Side-chain replacements in a minibinder against a PqqD family protein

The target is a PqqD family protein from Chloroflexota.

Target sequence: MTTTQISYKFNAPRMIHETIEKETVVIDTESGVYFSITGCGYLVIQLLDHGVSVPELTARLAAGFGLAPAALSTQLEDFIAQLLAEEMVVPVEDGPGASAELILANGDVYAPPVLEKFTDMHDLLLMDPIHDVSDAGWPHRN

Starting binder: NPEIERIRQAYRGTIALRQFLLFIAEQYKENNLPDADELEYRYKQVKIILDEIIDILRERLKQ

Backbone model:
């Protein structure tokens, strides 16, 4: 096999993520949309920070949870497709390699990654300091 | 339960707002905009309050 695998990398700095107690919240700074990632998705995001192909992501998670890769592969493919559709990840050439460490919390049980999208703060999070909107510089009306 | 869902939305939204404010403060510094130091100072004050709110909401969601 001589094919270069496509790797995906988290779309920083446009997207910002933070994980608290195994839930990752992601903000898209361009659209004002934000997301919740649950299940094992926080581990997927750790690997995506460094760049990873879907096969390698699957192999690492499967090994970490003591599962066969076939038990996870469709769920992870579907999850990555969802992240791509939201532009949360971008393809990269010949990913930087699979040197990133996967850190599992003690006692973790596999749960499928779940993405949930929120647009309720969309207009509030779209702060554009362009000259037309803020002639006095900082917005004074808010 | 509608109340729990509102609390969950507030929790996630507050985390997102905190991250967005940090991003704006960093952009001001990176671009040497005139209010960068004032924005960073104000962000740090607000962040303390937002962190407390996040903790309260997280505790509520555990019950």

All structures and outcomes here come from computation, and none has been measured in an experiment.

1. Binder R18, on the first helix, forms a salt bridge with target E18. How does predicted affinity change with R18V? Result: It holds about steady, and the starting design remains the running best. Valine makes no lasting target contact, while binder R12 gains one with target V25. The salt bridge seems to add little, as is common for charge pairs that compete with water.

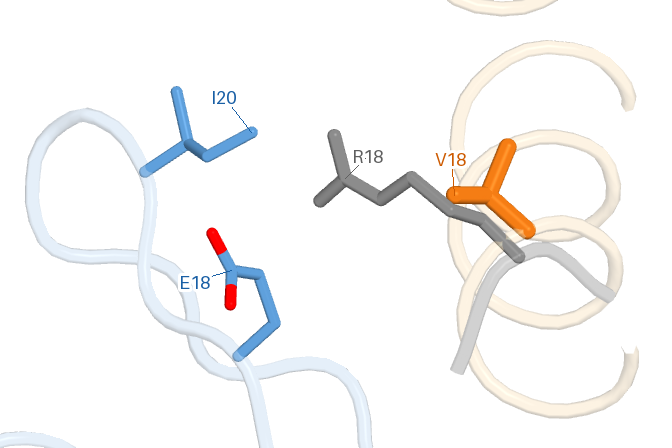
R18V beside target E18 and I20, with the old side chain gray, the new one orange and target residues blue. Throughout, dashed lines are the polar contacts of just the one model drawn; the text follows the consensus of the predictions, so the two can differ.

2. Binder F20 rests against target T29 and L125, while binder E59, on the second helix, has no regular partner. If the binder carried F20Y and E59N, would its predicted binding get stronger? Result: Yes, it would, and both replacements enter the running best. Y20 keeps the ring's contacts and adds a hydrogen bond to the backbone of target L125, while N59 stays unengaged. The new hydroxyl is the likelier cause, although neither replacement is tested alone.

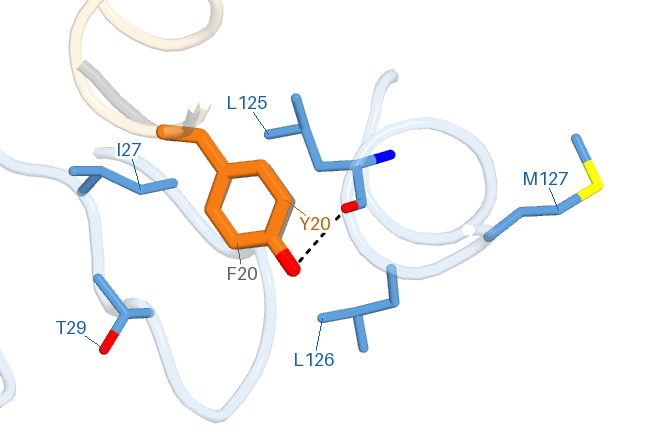
F20Y among target I27, T29 and L125.

3. Binder R58, on the second helix, lies against target E21 and forms a salt bridge with it. Does the R58E variant enhance predicted binding? Result: No, it reduces predicted binding and is dropped. The binder can no longer be placed reliably on the target. Repulsion between the new glutamate and target E21 is a plausible reason.

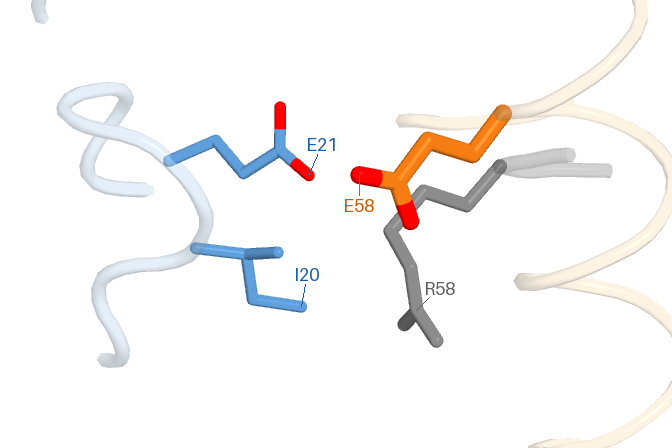
R58E near target I20 and E21.

4. Binder I24, on the first helix, only grazes target H131. Is I24D expected to be affinity-enhancing or affinity-reducing? Result: It is expected to be strongly reducing, so I24 stays. No dependable bound arrangement emerges, and losing so faint a contact hardly explains that. Aspartate may be repelled by nearby target D128, or may unsettle the helix, which it suits poorly.

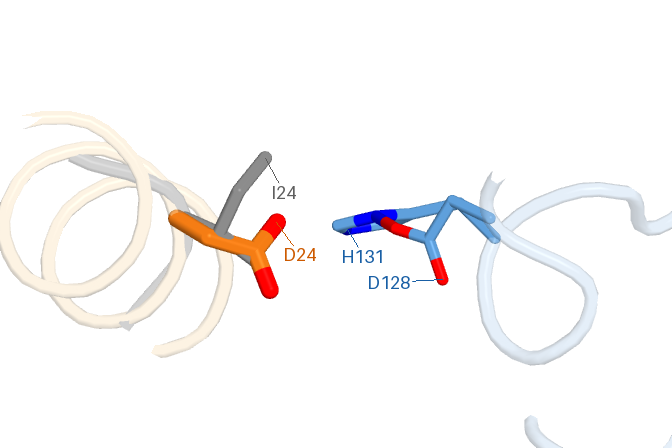
I24D laid onto the earlier design's pose, near target D128 and H131.

5. Binder Y28, on the first helix, brushes target I130, and binder D35 sits in a loop without a target partner. What happens to predicted affinity with Y28F and D35N? Result: It falls, and neither replacement is kept. Neither new residue holds a target contact. The tyrosine hydroxyl or the loop's charge may matter, but the contacts do not settle which.

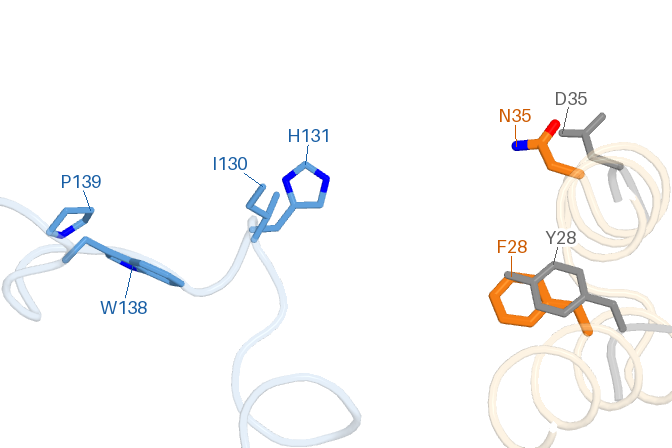
Y28F and D35N, with target I130, H131, W138 and P139.

6. Binder Q19, on the first helix, touches target I16, V25 and I27 and hydrogen-bonds to the V25 backbone. Would modelled binding get stronger if the binder carried Q19N? Result: Yes, it would, and N19 joins the running best. The shorter amide trades those contacts for a hydrogen bond to target E18, and binder L17 now meets target M121. The helix may sit more comfortably, though the contacts alone do not show why the trade pays.

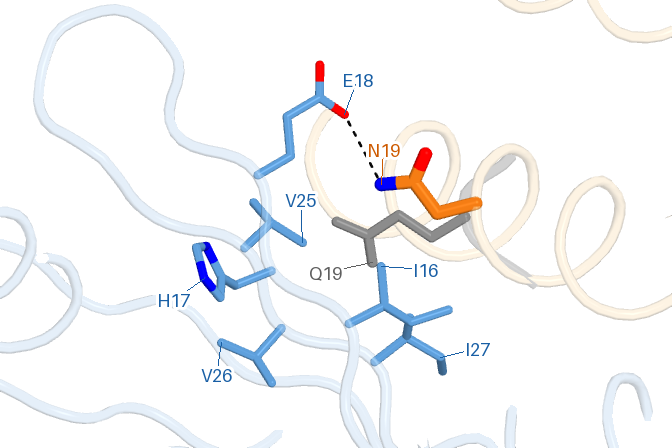
Q19N facing target I16, E18, V25 and I27.

7. Binder R12, on the first helix, lies against target E23, V25, S36 and F118, with salt bridges to E23 and E116. Binder R58 touches target E21. Does the variant with R12M and R58I enhance predicted binding? Result: No, it greatly reduces predicted binding, and both arginines stay. The model finds no trustworthy placement for the binder. Losing the salt bridges of R12 is a likely cause, but this step cannot separate the two replacements.

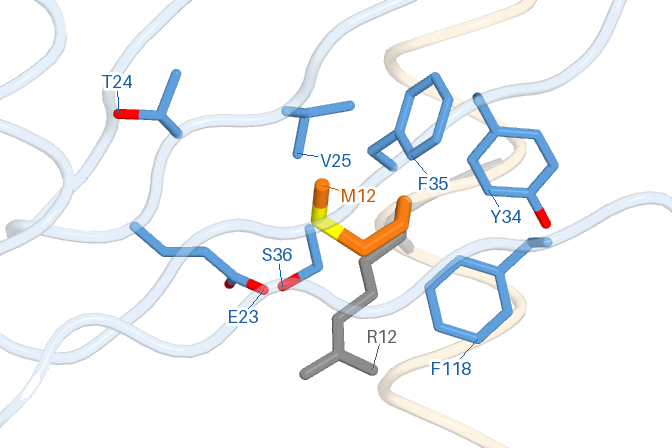
R12M laid onto the earlier design's pose, near target E23, V25, S36 and F118.

8. Binder R12 links target E23 and E116 while resting on the surrounding strand residues. Is R12H expected to enhance or reduce affinity? Result: It is expected to reduce it sharply, and is discarded. Histidine touches target E23, V25, Y34, S36 and F118 and hydrogen-bonds to E23, but forms neither salt bridge. Filling the site is apparently not enough: a short, mostly neutral ring lacks arginine's reach and charge.

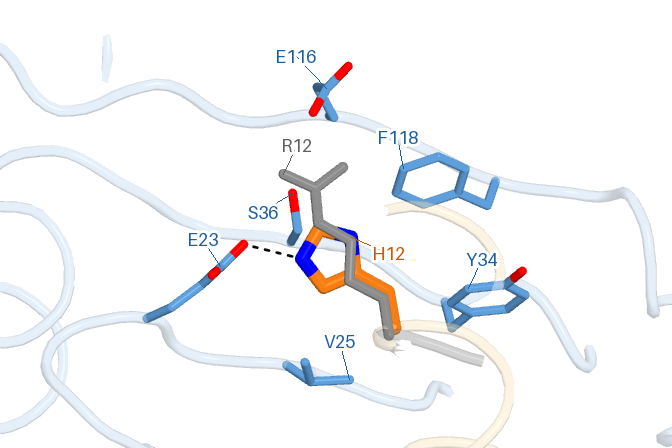
R12H among target E23, Y34, S36, E116 and F118.

9. R12E reverses the charge of the binder residue that pairs with target E23 and E116. How does predicted affinity respond? Result: It falls steeply, and R12 is retained. The bound position becomes uncertain, probably because an acid now faces two other acids. Together with the histidine variant, this suggests that the site needs a positive charge.

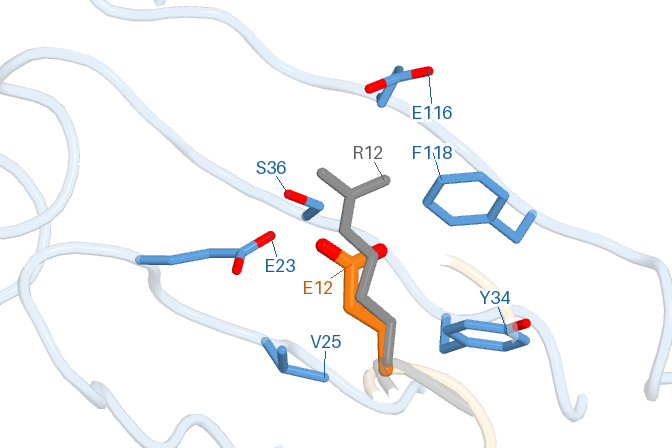
R12E laid onto the earlier design's pose, near target E23, E116 and F118.

10. Binder Q27, on the first helix, leans on target I130. If the binder carried Q27V, would its predicted binding get stronger? Result: No, it would stay about the same, and the running best is unchanged. The shorter valine has no persistent target contact, so the touch between this position and I130 appears dispensable.

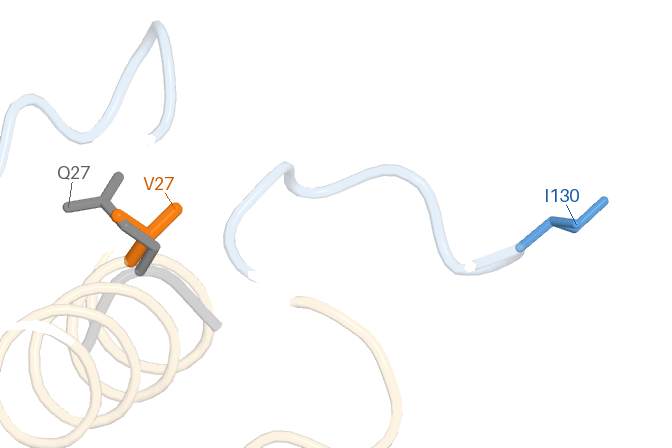
Q27V beside target I130.

11. On the first helix, binder I15 contacts target I20 and V25. Binder Y20 touches target I27, T29, L125, D128 and H131, hydrogen-bonding to the last two and to the L125 backbone. Does combining I15V and Y20W enhance modelled binding? Result: No, it reduces modelled binding, and both are set aside. V15 reaches only target V25, and W20 keeps target I27 and L125 without the hydrogen bonds. Elsewhere, binder R8 pairs with target E23 and binder Y11 meets target I20. These gains apparently fail to offset the smaller side chain at 15, the missing hydroxyl at 20, or both.

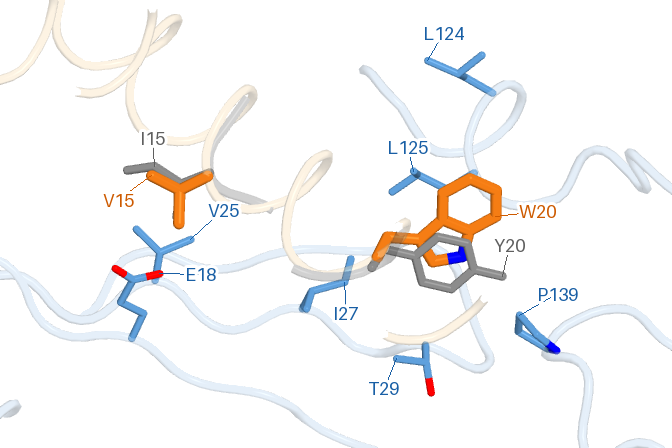
Y20W and I15V, with target V25, I27, T29 and L125.

12. Binder N19 hydrogen-bonds to target E18, and binder R58 rests on target E21. Are N19M and R58L together expected to be affinity-enhancing or affinity-reducing? Result: They are expected to be strongly enhancing, and both pass into the running best. M19 spreads across target I16, H17, E18, V25 and I27, and L58 still touches E21, while binder Y20 loses target T29. Flexible, nonpolar methionine probably suits this largely hydrophobic strand surface better than either amide does. Leucine, a good helix former, may share the credit.

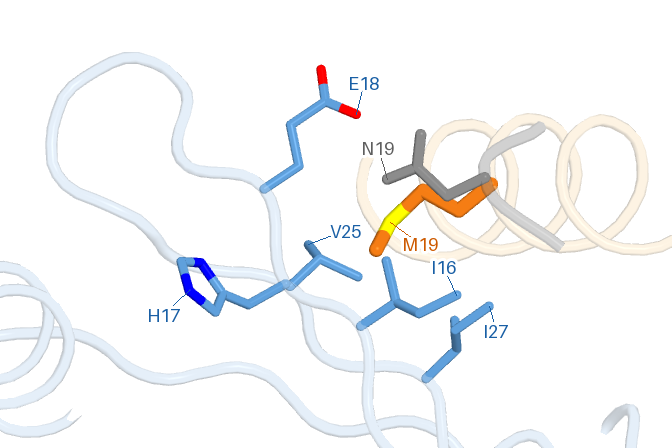
N19M against target I16, H17, E18, V25 and I27.

13. Binder F23, on the first helix, covers target I16 and T29. What change in predicted affinity follows from F23M? Result: Predicted affinity falls, so F23 stays. Methionine reaches the same target residues, so a lost partner does not explain the drop. A broad, rigid ring may cover them better than a flexible chain.

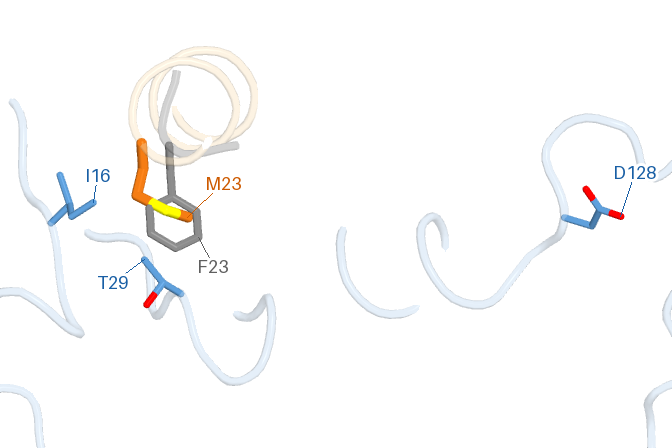
F23M near target I16, T29 and D128.

14. Binder Y20 touches target L125 and hydrogen-bonds to its backbone. Binder K62, at the end of the second helix, lies along target E21 in a salt bridge. Would predicted binding strengthen with Y20L and K62R? Result: No, it would weaken instead, and neither is kept. The binder shifts on the target, with L20 touching target T29 and L125 but lacking the hydrogen bond, and R62 retaining only the salt bridge. Losing tyrosine's ring and hydroxyl is a plausible cause, though K62R may contribute.

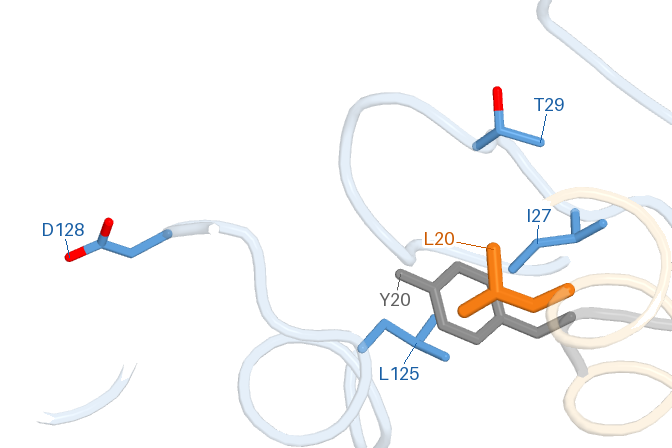
Y20L among target I27, T29, L125 and D128.

15. Neither binder N1, at the start of the chain, nor binder Y41, on the second helix, holds a target contact. Does the variant with N1D and Y41K enhance predicted binding? Result: No, predicted binding is essentially unaltered, and the running best stands. The new side chains also find no partner, which probably explains why their charges make little difference.

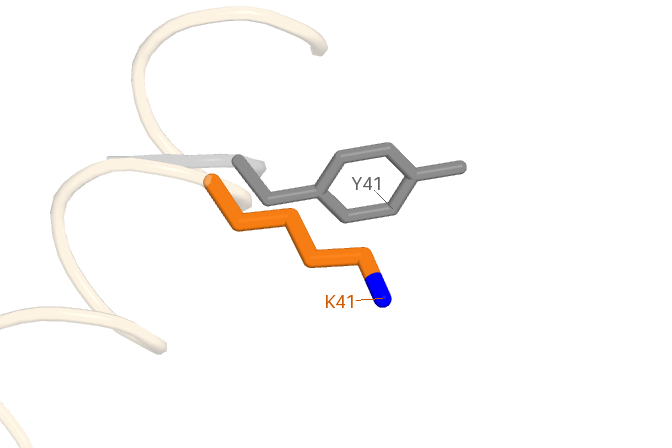
Y41K, with no target residue close enough to draw.

16. Binder Y11, on the first helix, makes glancing contact with target I20 and E23. Is Y11R expected to enhance or reduce affinity? Result: It is expected to reduce it, and Y11 remains. R11 forms a salt bridge with target E23, the binder shifts, and binder Q9 hydrogen-bonds to target Y34. Meanwhile binder R12 loses its close fit against target E23, its hydrogen bond to S36 and its salt bridge to E116. The new charge pair seems to come at the expense of more useful interactions.

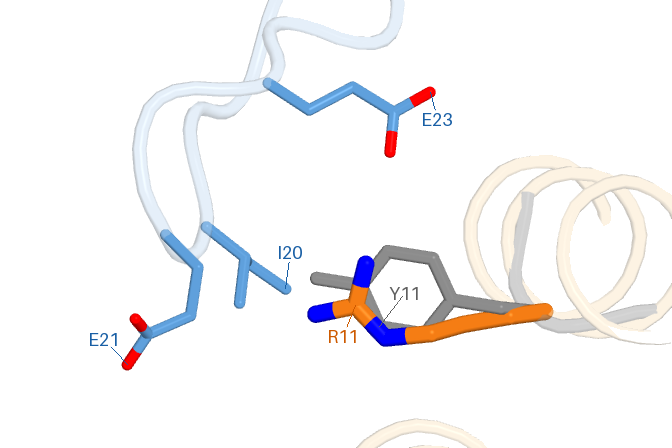
Y11R near target I20, E21 and E23.

17. Binder Y11 skims target I20 and E23, and binder K62 pairs with target E21. How does predicted affinity change when Y11R comes with K62R? Result: It falls, and the pair is dropped. R11 forms a salt bridge with target E23, and R62 with target E21. Since Y11R is unfavorable alone, it may account for the decline, which K62R does not rescue.

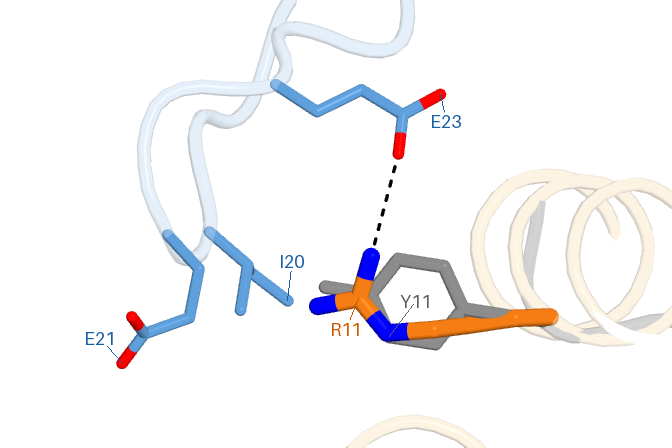
Y11R in the paired variant, near target I20, E21 and E23.

18. Binder R42, on the second helix, has no lasting contact with the target. If the binder carried R42K, would its predicted binding get stronger? Result: No, it would stay about the same, and R42 is kept. Lysine preserves the charge and is equally unengaged, so the interface presumably changes little.

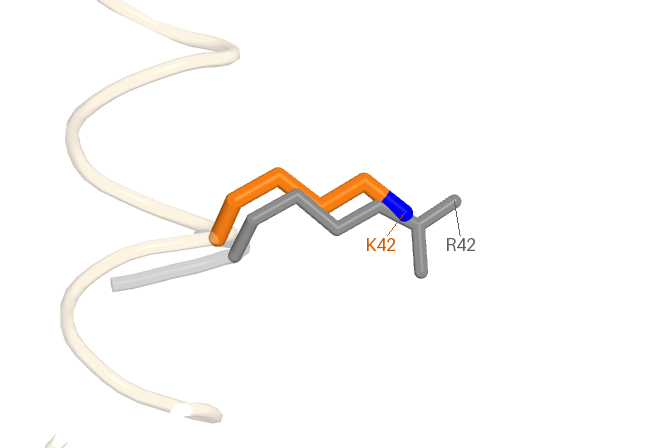
R42K, with no target residue close enough to draw.

The best design overall carries Q19M (by way of N19), F20Y, R58L and E59N. It is predicted to bind far better than the starting design, and its interface is modelled with confidence.

Final binder: NPEIERIRQAYRGTIALRMYLLFIAEQYKENNLPDADELEYRYKQVKIILDEIIDILLNRLKQ

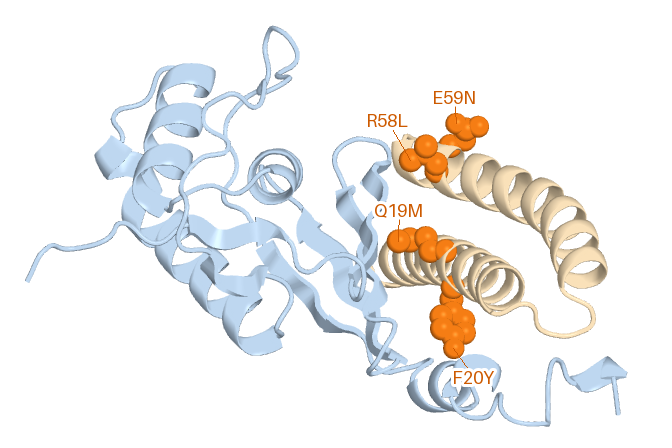
The final complex, with the target pale blue, the binder pale orange and the side chains that differ from the start as orange spheres.

The predictions favor a binder whose first helix lays nonpolar side chains across the target's strands, anchored by arginine at binder position 12 pairing with target E23 and E116. They favor methionine at 19 over target I16, V25 and I27, isoleucine at 15 against target I20 and V25, tyrosine at 20 bonding to the target L125 backbone, and phenylalanine at 23 on target I16 and T29. On the second helix, binder L58 and K62 meet target E21. The preferences at 15, 20 and 62, and for M19 and L58, rest on paired replacements and are less certain.

Binder positions 18 and 27 tolerate valine, and the replacements at 1, 41 and 42 bring no predicted gain. The predictions disfavor removing the positive charge at 12, placing an acid at 24 or 58, exchanging the ring at 23 for methionine, combining Y28F with D35N, and adding an arginine at 11, even though it makes a salt bridge of its own.